Side-chain replacements in a minibinder against FliJ

The target was the flagellar protein FliJ from Alphaproteobacteria.

Target sequence: MAEQRKSLYERLVLKEKIAVLKRAKAMTVLEEELVRTQNLCRQLTEIADSGAVLPGLTTPLALRSANHYGMQVHEQLTTASNRTDFLEDELAERQRLLAEAMNRHRKISEKQAEQAKQQRQEKADKALEAIPAKRSV

Starting binder sequence: SDEADDLAPDGGLDISSDEAFDMFMALLDRLEGTPEQPAIIRYASRGIDVIENPDLSEDEISERMGRIARKAIRKLA

Here is the predicted structure of the unmutated complex.
Amino acid sequence: MAEQRKSLYERLVLKEKIAVLKRAKAMTVLEEELVRTQNLCRQLTEIADSGAVLPGLTTPLALRSANHYGMQVHEQLTTASNRTDFLEDELAERQRLLAEAMNRHRKISEKQAEQAKQQRQEKADKALEAIPAKRSV
Amino acid sequence: SDEADDLAPDGGLDISSDEAFDMFMALLDRLEGTPEQPAIIRYASRGIDVIENPDLSEDEISERMGRIARKAIRKLA
């Protein structure tokens, strides 16, 4: 019974370690997408700030093409900016979930260590009781 | 045999797999809010698919967890 309960705690600790890594992986996936999206926002902002019309382009067709391009850039920037806000919120949630998993692992590991200490003490006490007493009453 | 056969481990951390993982988690906690936290997790997470293999025993999973943790810790050093 004690041997099986020790094995059960070892299995539970292992499962919680796997949960920590899985939550960490999920957080990293979101972080990578956030960095890519932030870089896109930076690039689109630079394009928008550089202006829509080149010097010397004064034809009506050239102005329409530049205006359409500028509208496309601003639409993409808005979409990427909204995506950034969403990812920041999701990443904060994943950080919280990771912290919860690490805390659960710590608590279970503390219980396992306390149980192992008690079992070692019980084994020592039982071994001493197995030694025949020299004095009988 | 030669070193190519053995791929001998560095004279790295002489600690148990459980101790290595505890150090890794302590590092995760210390690095919260820094760019180093995602970096160390990225190295650790490369091994997660391997440990989800249903054919692995619990001992094999635990040993791989320790190797993942040691590799991640060394990457920061």

All structures and effects on binding described here were computed, not measured, and may be mistaken.

The first mutant combined Arg42His, Glu63Arg and Arg74Leu in the binder. Arg42, in helix 3, had rested against target Thr28 and formed salt bridges with target Glu31 and Glu32; the other two had no stable contacts. The mutant was predicted to bind far worse and was discarded. No reliable complex emerged, possibly because the shorter, mostly neutral histidine could not keep those salt bridges.

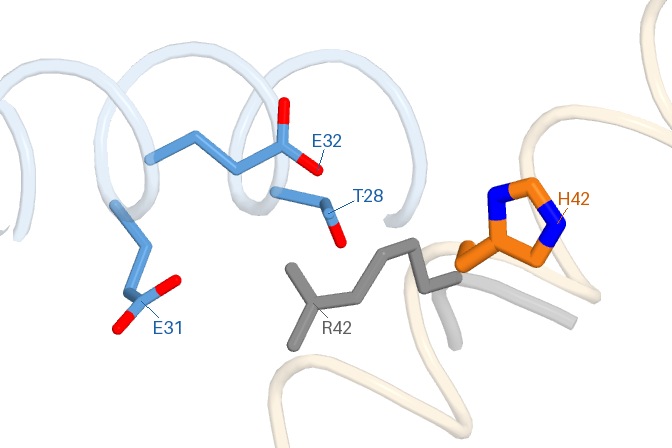
Arg42His overlaid on the parent's pose near target Thr28, Glu31 and Glu32, with the old side chain gray, the new one orange and target residues blue. Each close-up shows one of several predicted models, with close polar atoms joined by dashes; some don't hold up in repeat predictions, and the text doesn't count them.

Mutant 2 carried Glu32Thr, Ser45Glu and Ile61Phe, at binder positions that had touched target Gln95, Lys25 and Leu14, respectively. It came out far behind in the prediction. Its placement on the target was uncertain, so no single replacement could be blamed.

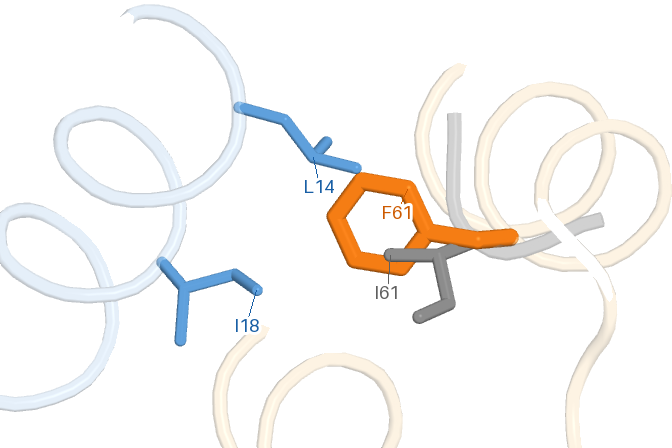
Ile61Phe overlaid on the parent's pose beside target Leu14 and Ile18.

Mutant 3 paired Glu32Phe, in the loop beside target Gln95, with Met65Leu in helix 4, where methionine had lain against target Lys17, Ile18 and Leu21. The calculation strongly disfavored the pair and found no dependable pose. Branched leucine may have fitted less well than flexible methionine.

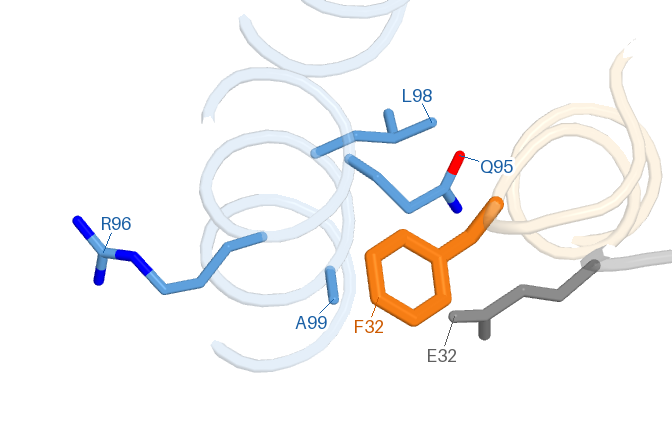
Glu32Phe overlaid on the parent's pose near target Gln95, Leu98 and Ala99.

Mutant 4 introduced Asp22Leu, Ile41Phe and Ile48Glu. Asp22 had grazed target His105, Ile41 had met target Ala24, and Ile48 had covered target Leu21, Lys22 and Lys25. Predicted affinity was lower. Leu22 packed against target His105, and Phe41 reached further, to target Met27, Thr28, Glu31 and Leu98. Glu48 made a salt bridge with target Lys25 but left Leu21 and Lys22, and that loss of nonpolar packing may have outweighed the gains.

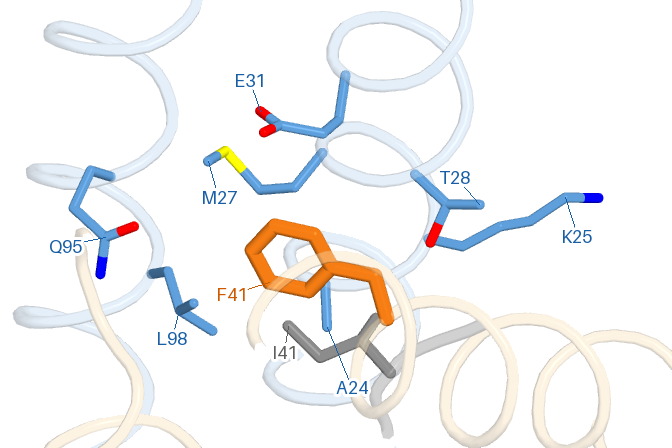
Ile41Phe among target Ala24, Met27, Thr28, Glu31 and Leu98.

In mutant 5, Phe21Tyr, Arg42Lys and Glu58Leu were combined. Phe21, in helix 2, had sat on target Lys17, Val20 and Leu21, and Glu58, in helix 4, on target Arg11 and Leu14. Glu58 had formed a salt bridge with Arg11, as had Arg42 with target Glu31 and Glu32. These replacements were predicted to diminish binding. Tyr21 hydrogen-bonded to the backbone of target Lys17 and traded Val20 for His105. Leu58 kept its packing, but the salt bridges from binder positions 42 and 58 vanished, a plausible cost.

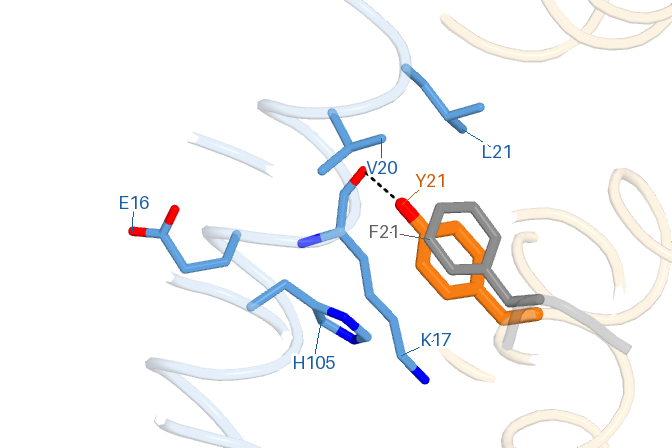
Phe21Tyr beside target Lys17, Val20, Leu21 and His105.

Mutant 6 contained Ser45Glu, Glu52Ala and Glu58Arg. Ser45 had touched target Lys25, while the glutamates had paired with target Lys22 and Arg11. It was predicted to bind much worse, and no credible pose was found. Removing both acids and setting an arginine opposite target Arg11 probably suited this basic surface poorly.

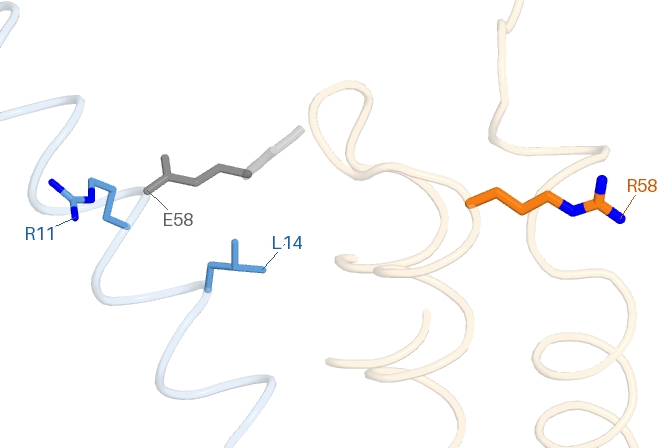
Glu58Arg overlaid on the parent's pose near target Arg11 and Leu14.

Mutant 7 brought together Ala8Lys, Glu32Arg and Ser45Asn. Ala8 had no steady partner, whereas Glu32 and Ser45 had touched target Gln95 and Lys25. Predicted affinity fell sharply. The complex was too uncertain to show why.

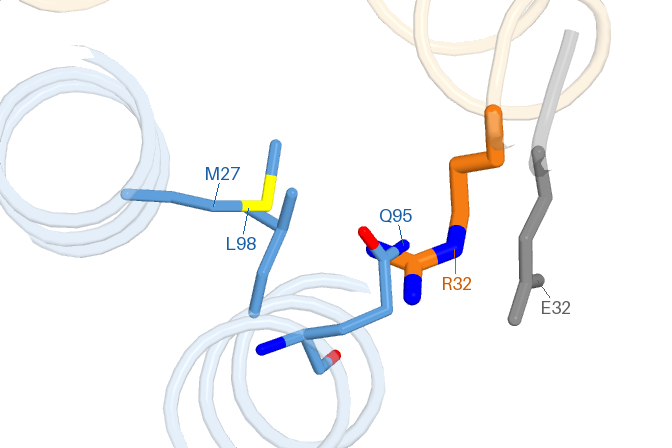
Glu32Arg overlaid on the parent's pose near target Met27, Gln95 and Leu98.

Mutant 8 joined Phe21Tyr to Asp49Arg and Glu58Met. Phe21 had contacted target Lys17, Val20 and Leu21, and the acids had formed salt bridges with target Lys25 and Arg11. Predicted binding was essentially unchanged, and the starting design remained the parent. Tyr21 behaved as before and Arg49 found no partner, while Met58 lay along target Glu10, Arg11 and Leu14 and binder Ile51 reached target Ile18. The added packing may have offset the missing salt bridges. Unlike mutant 5, this one also retained Arg42.

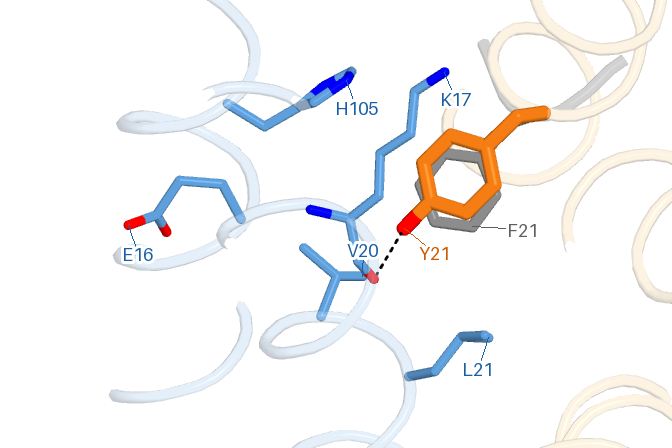
Phe21Tyr near target Glu16, Lys17, Val20, Leu21 and His105.

Mutant 9 carried Phe21Asp, Arg42Lys and Glu58Ser, altering the ring on target Val20 and Leu21 and the charged partners of target Glu31, Glu32 and Arg11. It was heavily disfavored by the calculation. No trustworthy pose remained; a small, charged aspartate was probably a poor cover for the nonpolar patch.

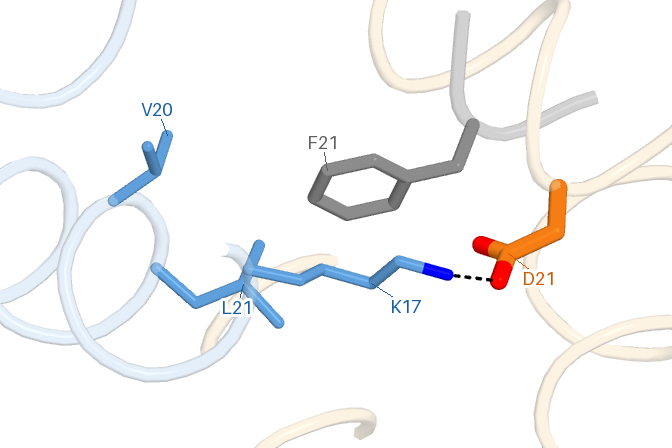
Phe21Asp overlaid on the parent's pose near target Lys17, Val20 and Leu21.

Mutant 10 combined Asp22Glu, Glu32Arg and Ala44Leu. Asp22 and Ala44 had only brushed target His105 and Leu21, and Glu32 had rested on target Gln95. It came out ahead in the prediction and became the parent. Glu22 and Arg32 made only light contacts, and Leu44 no steady ones. Elsewhere, binder Ile41 gained target Thr28 and binder Met65 gained target Leu14, while binder Ser45 left target Lys25. These small changes did not clearly explain the gain, though they came with an Arg32 that had fared badly in other company.

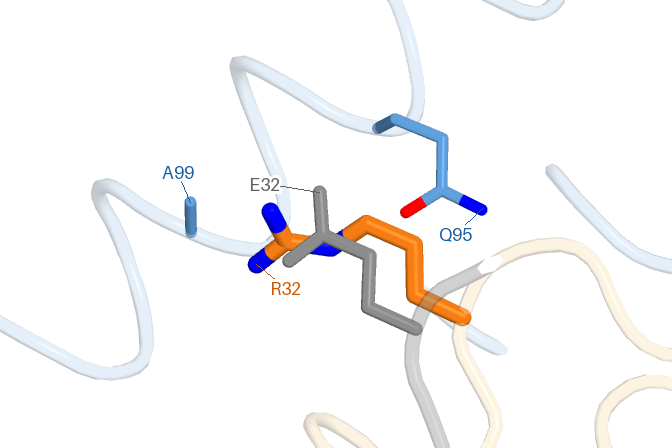
Glu32Arg beside target Gln95 and Ala99.

Mutant 11 introduced Glu22Phe, Met25Leu and Arg32Tyr. Glu22 had skimmed target His105 and Ser109, Met25 had packed against target Val20, Met102 and His105, and Arg32 had skimmed target Gln95 and Ala99. Predicted affinity was much lower. The binder shifted, with Phe22 on target Arg106, Tyr32 on target Met27 and Glu31, and Leu25 no longer reaching target His105. Other contacts with target Met102, Gln95 and Glu31 disappeared, suggesting that the new side chains fitted only at their neighbors' expense.

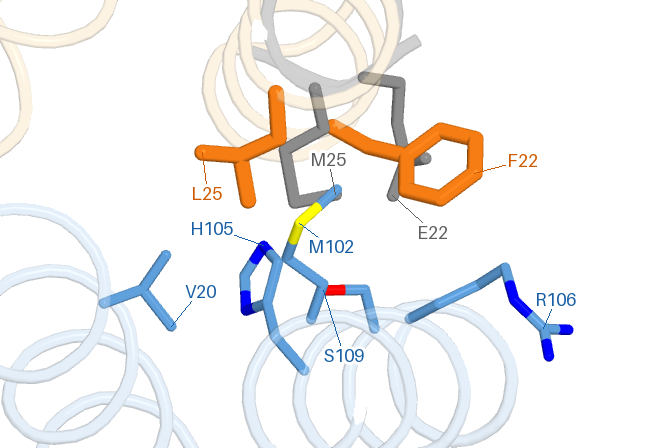
Met25Leu and Glu22Phe near target Val20, Met102, His105 and Arg106.

Mutant 12 paired Ser17Asp and Asp18Asn in helix 2. Ser17 had no steady contact, and Asp18 had formed a salt bridge with target Lys17. The pair was predicted to boost binding and was carried forward. In a shifted pose, Asp17 grazed target Lys17, Asn18 hydrogen-bonded to target Lys17, Ser109 and Gln112, and binder Glu22 hydrogen-bonded to target His105. Binder Phe24, Met25 and Leu28 lost some packing. An amide both donates and accepts hydrogen bonds, which may have suited this polar region better than a carboxylate.

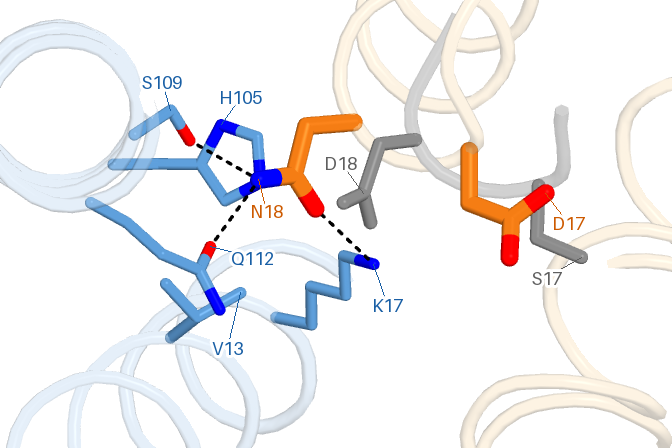
Asp18Asn and Ser17Asp near target Lys17, His105, Ser109 and Gln112.

Mutant 13 contained Phe21His, Leu28Glu and Ile51Met. In the new parent, Phe21 had contacted target Lys17, Val20, Leu21 and His105, Leu28 had brushed target Ala24, and Ile51 had met target Lys17 and Ile18. The prediction placed it far behind, without a settled pose. Greater polarity at binder positions 21 and 28 may have been unwelcome on this largely nonpolar face.

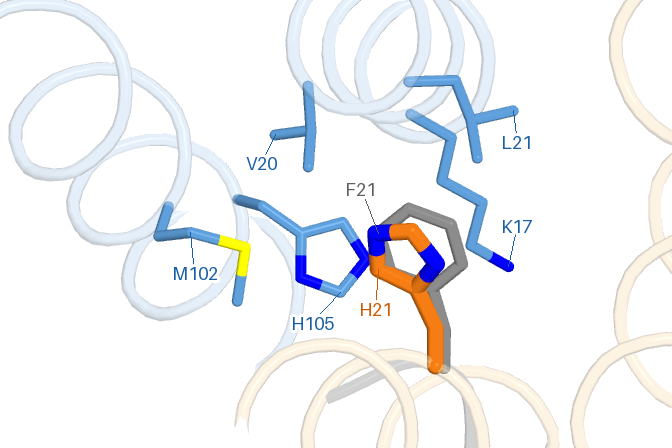
Phe21His overlaid on the parent's pose near target Val20, Leu21 and His105.

Mutant 14 coupled Phe21Tyr, at the same site over target Val20 and Leu21, with Glu58Asp. Glu58 had lain against target Arg11 and Leu14, close to the like charge of target Glu10. The mutant was predicted to bind far worse and could not be placed reliably. Tyrosine had been tolerated in mutant 8, so either the shifted interface no longer accommodated its hydroxyl or aspartate was perhaps too short.

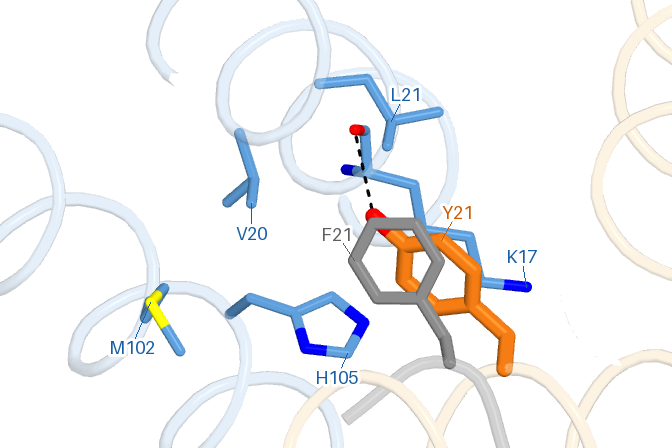
Phe21Tyr near target Lys17, Val20, Leu21 and His105.

Mutant 15 carried Asp17Arg and Leu44Ala. Asp17 had lightly touched target Lys17, and Leu44 had by now settled against target Leu21, Ala24 and Lys25. The replacements were predicted to diminish binding greatly. Neither new residue held a contact, the binder moved, and its Asn18 lost target His105 and Ser109. Both the charge reversal near target Lys17 and the gap left by leucine could have contributed.

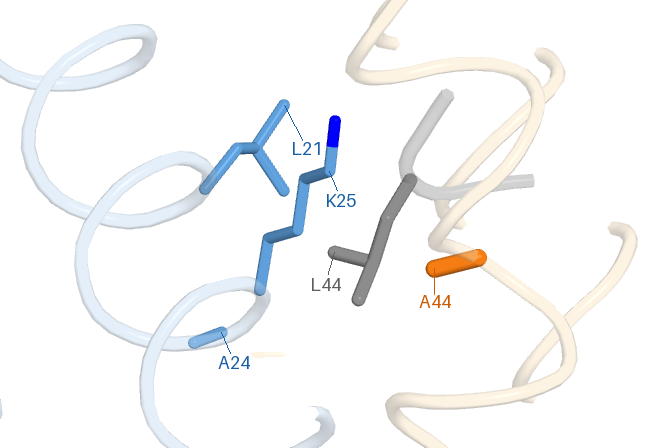
Leu44Ala beside target Leu21, Ala24 and Lys25.

Mutant 16 combined Phe21Tyr with Asp29Asn and Met65Phe. Phe21 and Met65 had both packed against target Leu21, while Asp29 had barely reached target Gln95. Predicted affinity dropped steeply, and no convincing complex formed. Enlarging both side chains may have crowded target Leu21.

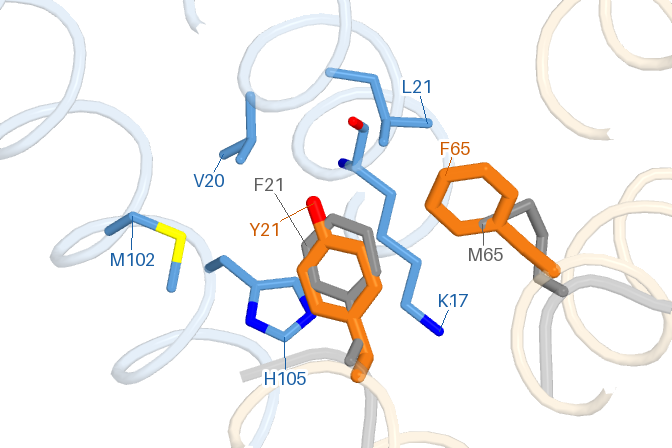
Phe21Tyr and Met65Phe overlaid on the parent's pose near target Lys17, Val20 and Leu21.

Mutant 17 introduced Leu28Phe, Asp29Gln and Ser45Asn. Leu28 and Asp29 had made glancing contacts with target Ala24 and Gln95, and Ser45 had hydrogen-bonded to target Lys25. The calculation favored this mutant, which became the parent. Phe28 spread over target Ala24, Met27 and Thr28, Gln29 reached target Met102, and Asn45 kept the hydrogen bond. Binder Gln37 also gained a hydrogen bond to target Glu31, although some packing elsewhere was lost. The larger side chains probably filled space that had been loosely occupied.

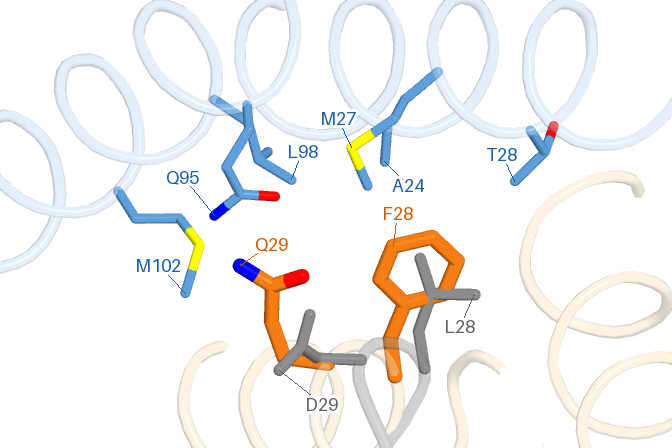
Leu28Phe and Asp29Gln near target Ala24, Met27, Thr28 and Met102.

Mutant 18 contained Ala8Lys, Glu22Asp and Gln37Tyr. Ala8 had no steady contact, Glu22 had hydrogen-bonded to target His105 and packed against it and Arg106, and Gln37 had hydrogen-bonded to target Glu31. Predicted affinity hardly moved, and the parent was kept. Lys8 found no partner and both hydrogen bonds survived; packing gained by Tyr37 may have balanced that lost by Asp22.

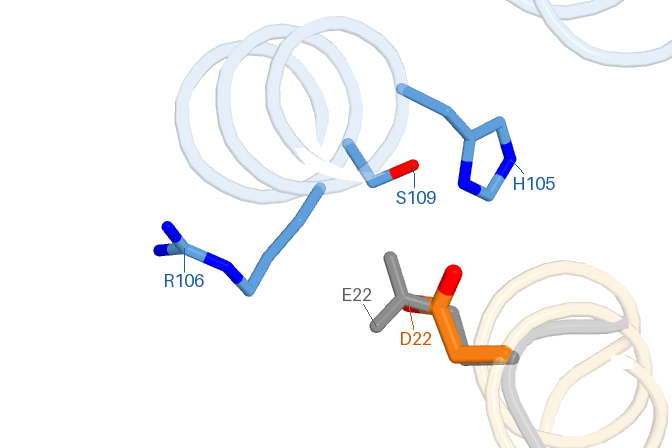
Glu22Asp beside target His105, Arg106 and Ser109.

Mutant 19 paired Leu44Ala with Ile48Trp. Both old residues had rested on target Leu21 and Lys25, and Leu44 also on target Ala24. It came out level with the parent in the prediction and was not adopted. Ala44 made no steady contact, but Trp48 covered all of that patch, reached target Thr28 and hydrogen-bonded to the backbone of target Leu21. The large ring apparently compensated for the missing leucine, though binder Phe28, Asn45 and Ile51 lost contacts.

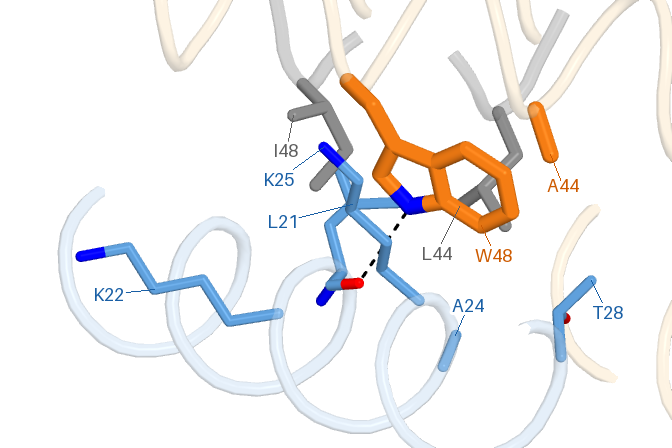
Ile48Trp and Leu44Ala near target Leu21, Ala24, Lys25 and Thr28.

The best design was mutant 17, which was predicted to bind far better than the starting design, with a confidently modelled interface. It had accumulated Ser17Asp, Asp18Asn, Asp22Glu, Leu28Phe, Asp29Gln, Glu32Arg, Ala44Leu and Ser45Asn.

Final binder sequence: SDEADDLAPDGGLDISDNEAFEMFMALFQRLRGTPEQPAIIRYLNRGIDVIENPDLSEDEISERMGRIARKAIRKLA

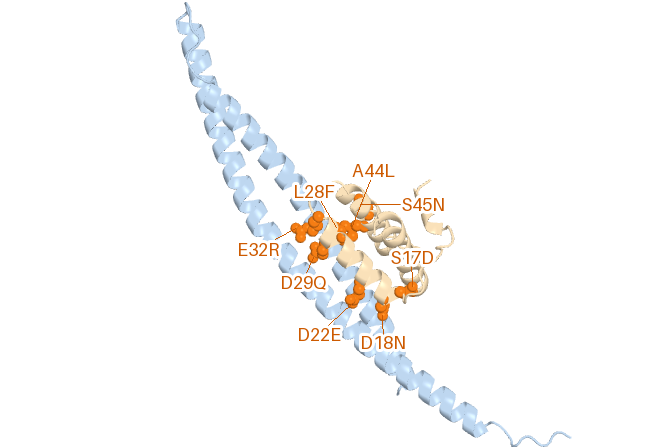
The whole final complex, with the target pale blue, the binder pale orange and side chains that differ from the start as orange spheres.

The predictions favored nonpolar cover for target Ile18, Val20, Leu21, Ala24, Met27 and Met102. The binder supplied this with aromatic Phe21 and Phe28, flexible Met25 and Met65, and aliphatic Leu44, Ile48 and Ile51. Around that core, the favored design set hydrogen-bonding side chains against polar partners: Asn18 against target Lys17 and Gln112, Glu22 against target His105, Arg32 and Gln37 against target Glu31, and Asn45 against target Lys25. Binder Glu58 formed a salt bridge with target Arg11, although a mutant with methionine there was tolerated.

Because replacements were always tested together, the cautions are inferences. The calculations argued against charged or more polar residues at binder positions 21, 28 and 48, short or basic ones at 58, replacing Met65 or the starting design's Arg42, and shrinking Leu44 without a larger neighbor to fill the space.